# Nanobody substitutions against an HsdR N-terminal domain protein

Our target is a type I restriction enzyme HsdR N-terminal domain-containing protein from Chitinophagaceae.

Target sequence: MITINYPKFNFKIKEEKSKKLIFDEVRKLWVRLTPEEWVRQNFLQYLIQQKHYPASLIAVEKEIFIADVKKRCDIIIYKNSQPFIIVECKEMNVPINEKVINQILTYNQSLRVAILIITNGNSTFAYETLTQKTLTDIPEFNIA

Starting nanobody, numbered sequentially along the chain: EVQLVESGGGLVQAGGSLRLSCVASGIDLDNYWMAWYRQPPGNERDWVATIFQDVPFYADSVKGRFTVSRDNAKNTLYLQMNSLEPEDTATYYCWDAKSQIWGQGTLVTVSS

The two are predicted to dock like this:
Amino acid sequence: MITINYPKFNFKIKEEKSKKLIFDEVRKLWVRLTPEEWVRQNFLQYLIQQKHYPASLIAVEKEIFIADVKKRCDIIIYKNSQPFIIVECKEMNVPINEKVINQILTYNQSLRVAILIITNGNSTFAYETLTQKTLTDIPEFNIA
Amino acid sequence: EVQLVESGGGLVQAGGSLRLSCVASGIDLDNYWMAWYRQPPGNERDWVATIFQDVPFYADSVKGRFTVSRDNAKNTLYLQMNSLEPEDTATYYCWDAKSQIWGQGTLVTVSS
Repeated sequence: MITINYPKFNFKIKEEKSKKLIFDEVRKLWVRLTPEEWVRQNFLQYLIQQKHYPASLIAVEKEIFIADVKKRCDIIIYKNSQPFIIVECKEMNVPINEKVINQILTYNQSLRVAILIITNGNSTFAYETLTQKTLTDIPEFNIA
Repeated sequence: EVQLVESGGGLVQAGGSLRLSCVASGIDLDNYWMAWYRQPPGNERDWVATIFQDVPFYADSVKGRFTVSRDNAKNTLYLQMNSLEPEDTATYYCWDAKSQIWGQGTLVTVSS
């Protein structure tokens, strides 16, 4: 498990019709601020600001097709015009245990991405699919 | 050494209010993620509220009645509990994400 020390990122937050909204800088739109969305937005800014992934290579809550099955992914990072990393976000009170990890790996086994990441904001699990190894840190964008 | 110490629990009548405090020591707070959990007698520990970078989130069972807040100058997390119900009876725990340490808990008993 990876523990990320999030810096305090600057977010735009407003209230509309008794609902809190947060501005997604990648999608350029306001979305409902839920516990899971808070995790997603912090992880997104961590990728961009700390790990240096270009925002232009990131898609958020995008539907993709795998073997004619539609799948909505929380965060997708592209490399060489292909999905390279997929991130699944959970709200902070959902534990990232062996059962949850196995369910997500099984659900995503048809995906052909290099790295699968699962995070609840407290704990982060990162898995390199080809080597079948857990990672000890989120890789920086680079690179070769 | 990191320690979290809860206080402010006690016996209160239904409809009453309590304010819990959790004082942190031995920690350099560059991560703002802290939470309250509670463990009713004979049951599992349940999430109550979280504050993450000054944004609060609440379990559905406490929304509108409980308020989480933090005073970083005092290294203290608060839980203001209003309109208490007998179902709120539990030991309340403070948790810090950076250290992953729990406090020892403070008992809240709500009588009907």

Every structure and binding outcome we discuss is a computed prediction, and nothing has been measured.

## F57T

After F57T, the binder likely binds far more loosely. In the starting design, Phe57 of CDR2 lies against the target's Leu33, Thr34, Pro35, Trp38 and Met92, a largely nonpolar patch where loops meet a helix. With threonine, the complex cannot be placed reliably, so we have no new contacts to inspect. Presumably a short, partly polar side chain cannot cover the surface that the ring covers. The starting design remains the running best.

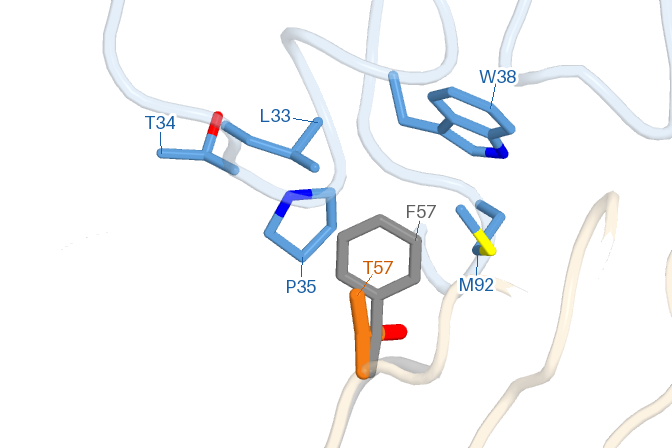
F57T, with the variant laid onto the earlier design's pose, showing the old side chain in gray, the new one in orange, and target Leu33, Thr34, Pro35, Trp38 and Met92 in blue. Dashes in these pictures mark polar contacts in a single prediction; the text counts only contacts that most of the models share.

## T50I

With T50I in place, the target is predicted to be engaged better than by the running best. Thr50, in CDR2, rests against the target's Met92, and Ile50 keeps that partner. What changes is the chemistry. Both side chains branch at the beta carbon, but isoleucine replaces the hydroxyl with hydrocarbon, which plausibly makes a better neighbour for a greasy methionine. We carry Ile50 forward.

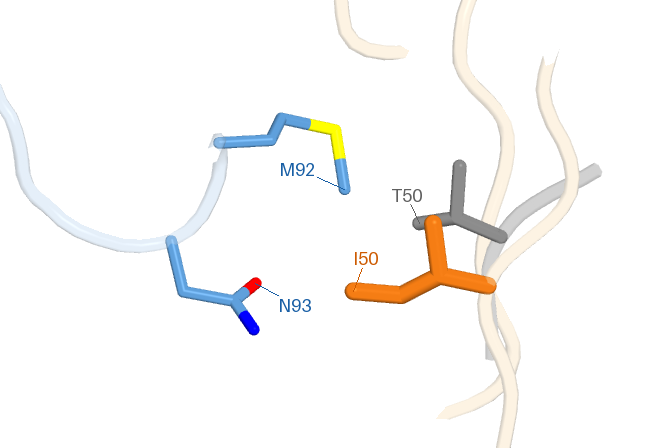
T50I beside target Met92 and Asn93.

## Q53E

Consider Q53E, which is expected to worsen binding sharply. Gln53, also in CDR2, hydrogen-bonds to the target backbone at Tyr6 and Pro7 and leans on target Trp38. The glutamate variant yields no trustworthy binding arrangement.

Why might such a similar shape fare so differently? Glutamine's amide can donate hydrogen bonds to backbone carbonyls, and a charged glutamate cannot. That is a likely cause, and the target's nearby Lys8 apparently offers no rescue. Gln53 stays.

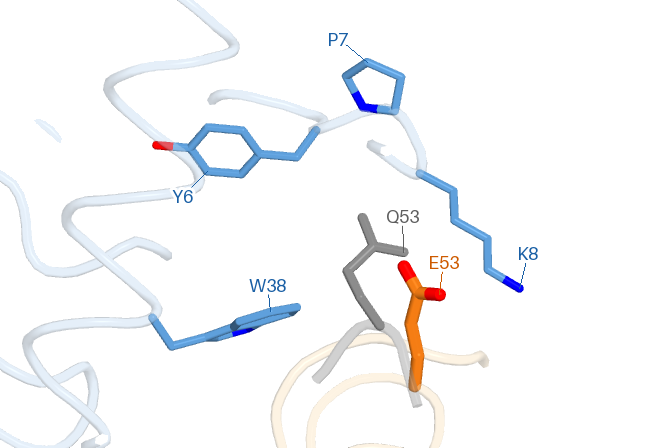
Q53E with target Tyr6, Pro7, Lys8 and Trp38.

## F57Y

Next is F57Y, and this binder is predicted to bind far more weakly than the running best. The binder's Phe57 sits against target Leu33, Thr34, Pro35 and Trp38, whereas the tyrosine variant has no dependable pose. Notice that all we have added is a hydroxyl. Being aromatic seems insufficient here, perhaps because the site has no room or no partner for a polar tip. We keep phenylalanine.

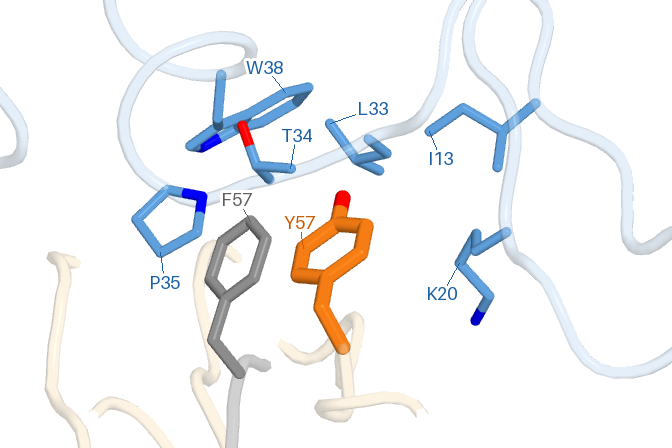
F57Y among target Ile13, Lys20, Leu33, Thr34, Pro35 and Trp38.

## Q100K

The Q100K variant is likely to bind the target about as well as the running best. Gln100, in CDR3, only grazes the target's Asn122, and lysine brushes both Asn122 and Ser123. A long polar side chain replaces another at the rim of the interface, where both probably remain mostly in water. The substitution is not adopted here.

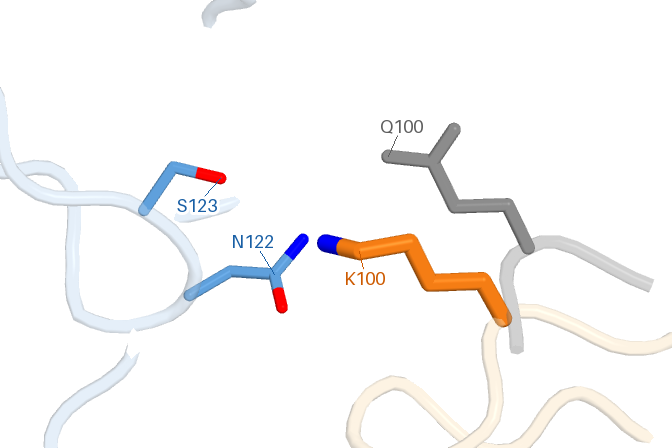
Q100K near target Asn122 and Ser123.

## F57R

After F57R, the binder likely binds much more loosely. Phenylalanine's contacts with the target's Leu33, Thr34, Pro35 and Trp38 give way to a complex too uncertain to interpret. Arginine is long and has a flat end that can stack on rings, but it is also flexible and charged. Pulling that charge out of water onto a mostly nonpolar patch is probably costly. The running best is unchanged.

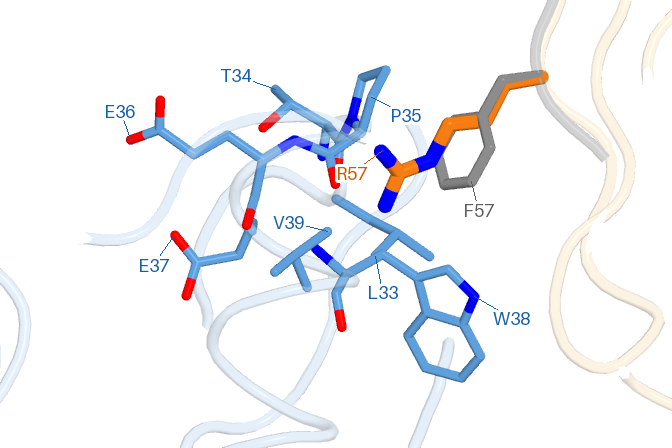
F57R, with the variant laid onto the earlier design's pose, beside the target stretch from Leu33 to Val39.

## Y32D

With Y32D in place, the target is predicted to be engaged better than by the running best. Tyr32, in CDR1, makes only glancing contact with the target's Asn5, and aspartate makes no persistent contact with the target at all. The new interaction appears elsewhere, as the binder's Lys98 forms a hydrogen bond to Asn5.

The effect may therefore be indirect. Removing a bulky ring could let the neighbouring loops settle differently, although the contacts do not establish that. Asp32 joins Ile50 in the running best.

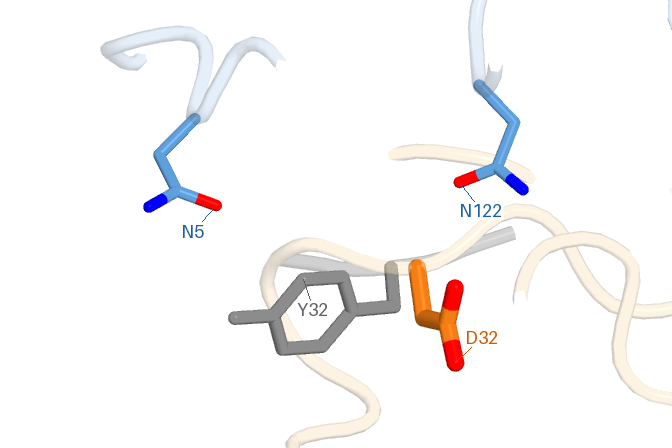
Y32D with target Asn5 and Asn122.

## F57W

Consider F57W, which is expected to worsen binding greatly. Here we do have contacts to examine. Like phenylalanine, Trp57 lies against target Leu33, Thr34, Pro35 and Trp38, and it adds a hydrogen bond to the Leu33 backbone. The backbone of the binder's Pro56 also gains a hydrogen bond to target Lys20.

From those contacts alone we might expect a gain, so they do not explain the result. The larger ring system may simply fit awkwardly. We stay with Phe57.

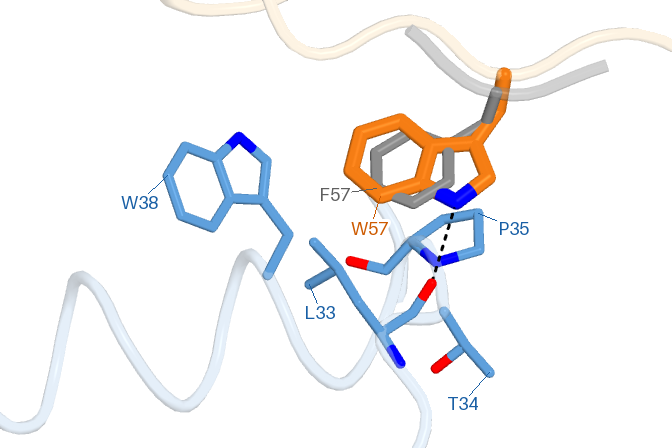
F57W against target Leu33, Thr34, Pro35 and Trp38.

## W33F

Now take W33F. This binder is predicted to bind about as strongly as the running best. Trp33, in CDR1, contacts the target's Trp38, Val39, Met92 and Gly121, and hydrogen-bonds to the Gly121 backbone. Phenylalanine keeps Met92 and Gly121 and reaches Asn122, but gives up the helix contacts and the hydrogen bond.

Its neighbours on the binder adjust. Phe52 picks up target Met92 and Gly121. Gln53 trades its bond to the Tyr6 backbone for a packing contact with that residue and leaves Lys8, while Phe57 leaves Leu33. In this background the gains may offset the losses. With no advantage to the swap, Trp33 stays.

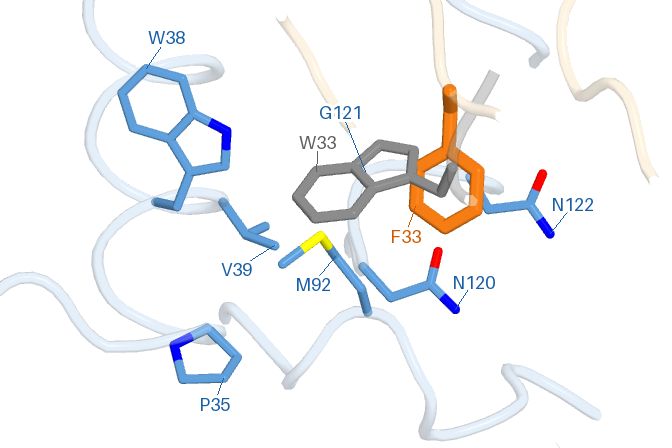
W33F with target Pro35, Trp38, Val39, Met92 and Asn120 to Asn122.

## K98S

The K98S variant is likely to bind the target about as well as the running best. Lys98, in CDR3, hydrogen-bonds to the target's Asn5, while the much shorter serine merely skims Asn122. This is the very bond that appeared with Y32D, and losing it costs little or nothing in the prediction. So it is probably not the main reason for that earlier gain. We leave Lys98 in place.

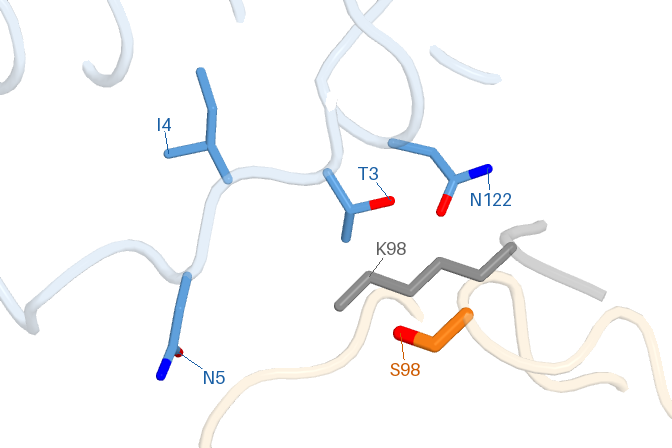
K98S near target Thr3, Ile4, Asn5 and Asn122.

## V55T

After V55T, the binder likely binds more loosely. Val55, in CDR2, rests on the target's Trp38, and so does threonine, which has nearly the same shape. But a methyl has become a hydroxyl, and that probably suits the nonpolar surroundings less well.

Elsewhere, the backbone of the binder's Phe52 loses its hydrogen bond to Trp38, and the framework's Lys63 comes close to target Arg32, putting positive charges side by side. Either could contribute. Threonine is not carried forward.

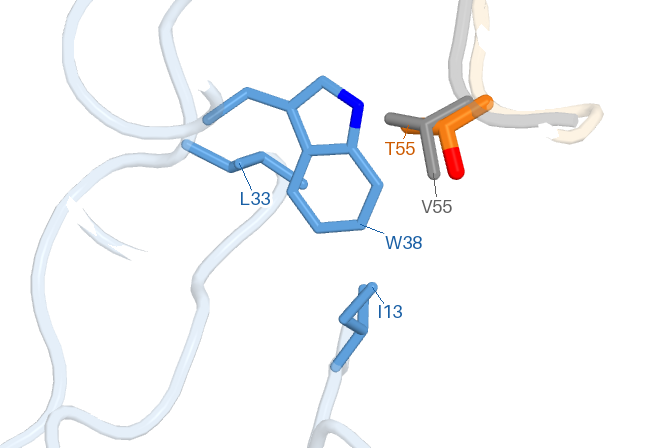
V55T beside target Ile13, Leu33 and Trp38.

## V55I+Q100K

With V55I+Q100K in place, the target is predicted to be engaged better than by the running best. Where the binder's Val55 meets target Trp38, isoleucine keeps that contact and extends to Ile13 on a target strand. Over in CDR3, Gln100 has no lasting contact, while Lys100 hydrogen-bonds to target Ser123.

An extra carbon reaching a hydrophobic neighbour is an attractive explanation, particularly as Q100K alone made little difference earlier. But that was before Y32D, and we have no variant with V55I alone. The credit belongs to the pair, and we carry both forward.

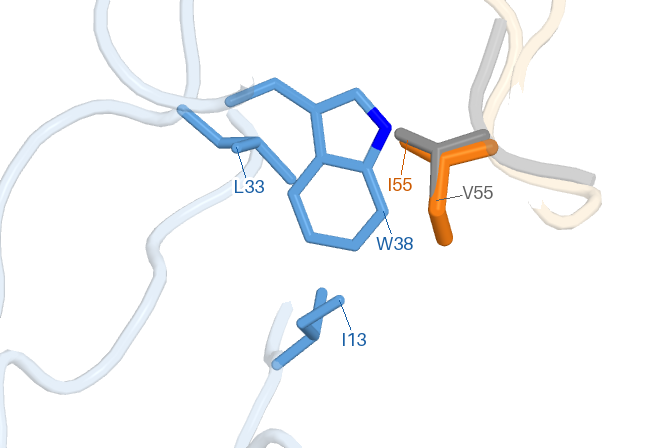
V55I, from the V55I+Q100K variant, with target Ile13, Leu33 and Trp38.

## F57W, revisited

Consider F57W in this updated background, where it is expected to worsen binding severely. Tryptophan meets the same target residues as phenylalanine, namely Leu33, Thr34, Pro35 and Trp38. Meanwhile the binder's Ile55 loses touch with target Ile13. That could reflect a bulky ring nudging CDR2, but it cannot be the whole story, since tryptophan also fared badly before Ile55 was present. Phe57 remains.

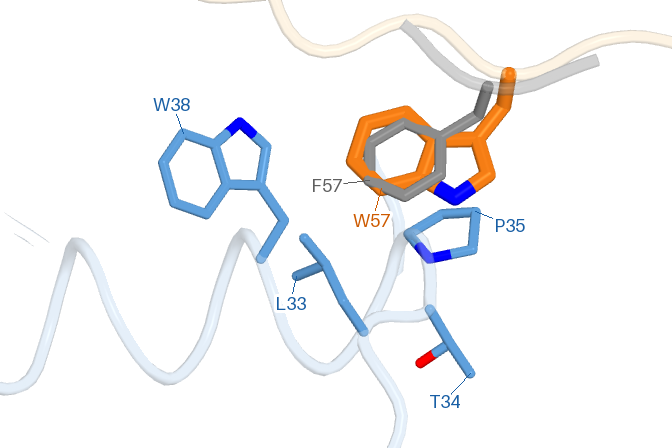
F57W in the Ile55 background, with target Leu33, Thr34, Pro35 and Trp38.

## P56S

We turn to P56S. This binder is predicted to bind more strongly than the running best. Position 56, in CDR2, has only a fleeting contact with the target's Lys20, whether it holds proline or serine, so the contacts do not account for the gain.

Proline restricts the backbone and lacks an amide hydrogen. Replacing it might let the binder's Ile55 and Phe57, on either side, sit more comfortably, though that is conjecture. Ser56 enters the running best.

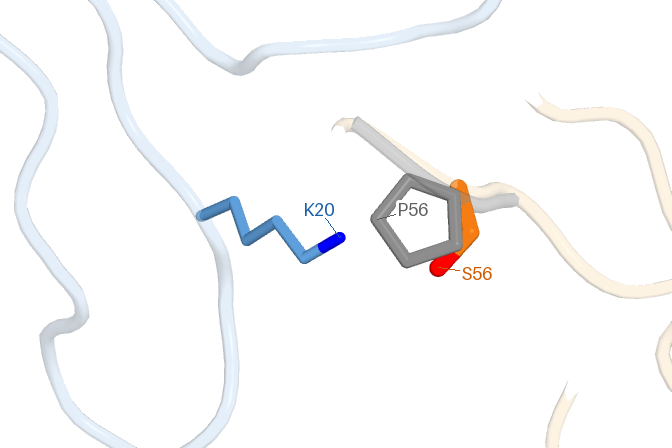
P56S near target Lys20.

## F57W alongside Ser56

The F57W variant is likely to bind the target far less avidly than the running best. Trp57 preserves phenylalanine's contacts with target Leu33, Thr34, Pro35 and Trp38, and adds a hydrogen bond to the Leu33 backbone. The binder's Asn31 gains contact with target Asn5, while its Gln53 loses the bond to the Pro7 backbone.

These secondary changes differ from one background to the next, yet the predicted penalty persists, even without the adjacent proline. That points to the fit of tryptophan itself. We keep Phe57.

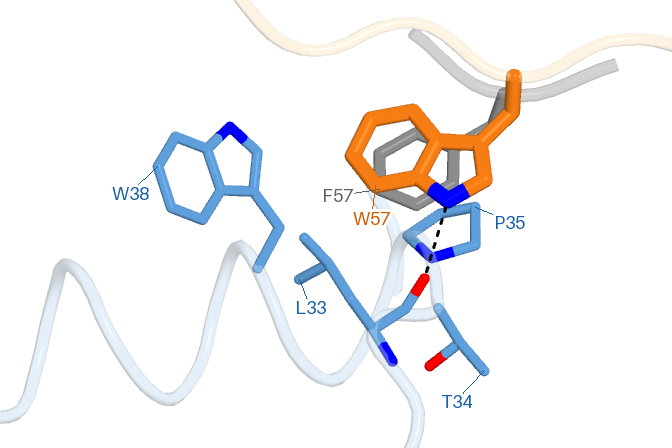
F57W in the Ser56 background, with target Leu33, Thr34, Pro35 and Trp38.

## W33F, revisited

After W33F, the binder likely binds far more loosely. In the running best, Trp33 spans the target's Trp38, Val39, Met92, Gly121 and Asn122. Phenylalanine holds on to Met92 alone. The binder's Phe52 gains target Asn42, and Gln53 gains Trp38, but Gln53 also leaves Lys8, and the binder's Trp95 leaves Met92.

Recall that this substitution was roughly neutral before V55I+Q100K and P56S. There, phenylalanine still reached the target loop around Gly121, and Phe52 helped cover it. Here we see neither, which suggests that the smaller ring is tolerated only when the interface can rearrange to compensate. Trp33 stays.

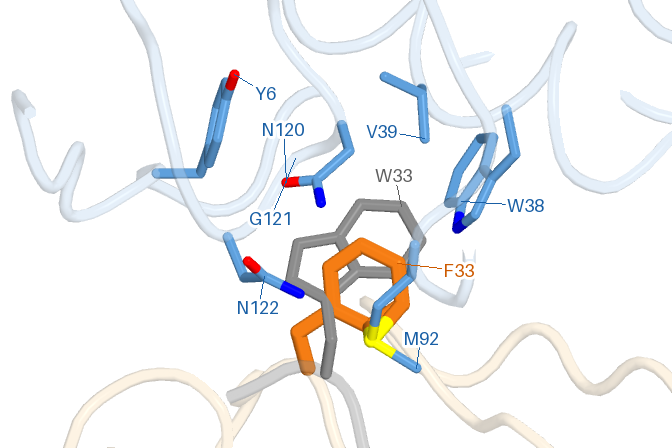
W33F in the Ser56 background, with target Tyr6, Trp38, Val39, Met92 and Asn120 to Asn122.

## What this target wants from a binder

The best design overall carries Y32D+T50I+V55I+P56S+Q100K. It is predicted to bind far better than the starting nanobody, although the modelled interface is only moderately confident.

Final sequence: EVQLVESGGGLVQAGGSLRLSCVASGIDLDNDWMAWYRQPPGNERDWVAIIFQDISFYADSVKGRFTVSRDNAKNTLYLQMNSLEPEDTATYYCWDAKSKIWGQGTLVTVSS

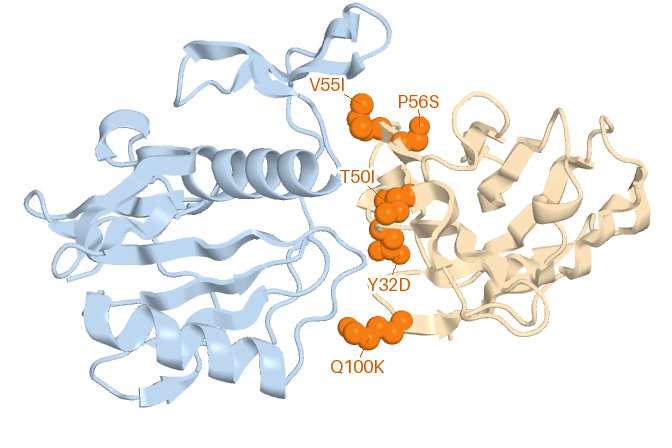
The whole final complex, with the target in pale blue, the binder in pale orange and the side chains that differ from the start as orange spheres.

The predictions favor a hydrophobic grip on the target's Trp38 and Met92, supplied largely by CDR2 and Trp33. At binder position 57 they favor phenylalanine, lying across target Leu33, Thr34, Pro35 and Trp38. At position 33, tryptophan is the dependable choice, bridging the target helix and the loops at Met92 and Gly121. Isoleucine suits position 50, against Met92. Position 55 appears to need a nonpolar side chain, and in the final model Ile55 reaches target Ile13, Leu33 and Trp38. The binder's Phe52 and Trp95 also contact Trp38 and Met92 respectively, but neither was varied.

The favored polar anchor is glutamine at position 53, whose amide can donate hydrogen bonds to the target backbone at Tyr6 and Pro7. Around the edge, the predictions prefer Asp32 and Ser56, probably for indirect reasons. Positions 98 and 100 look more forgiving, and their hydrogen bonds to the target do not persist in the final model.

Finally, the predictions argue against threonine, tyrosine, arginine or tryptophan at position 57, glutamate at 53, threonine at 55, and a smaller ring at 33 in the final background. They also caution us against trusting an added hydrogen bond when the side chain that brings it may not fit.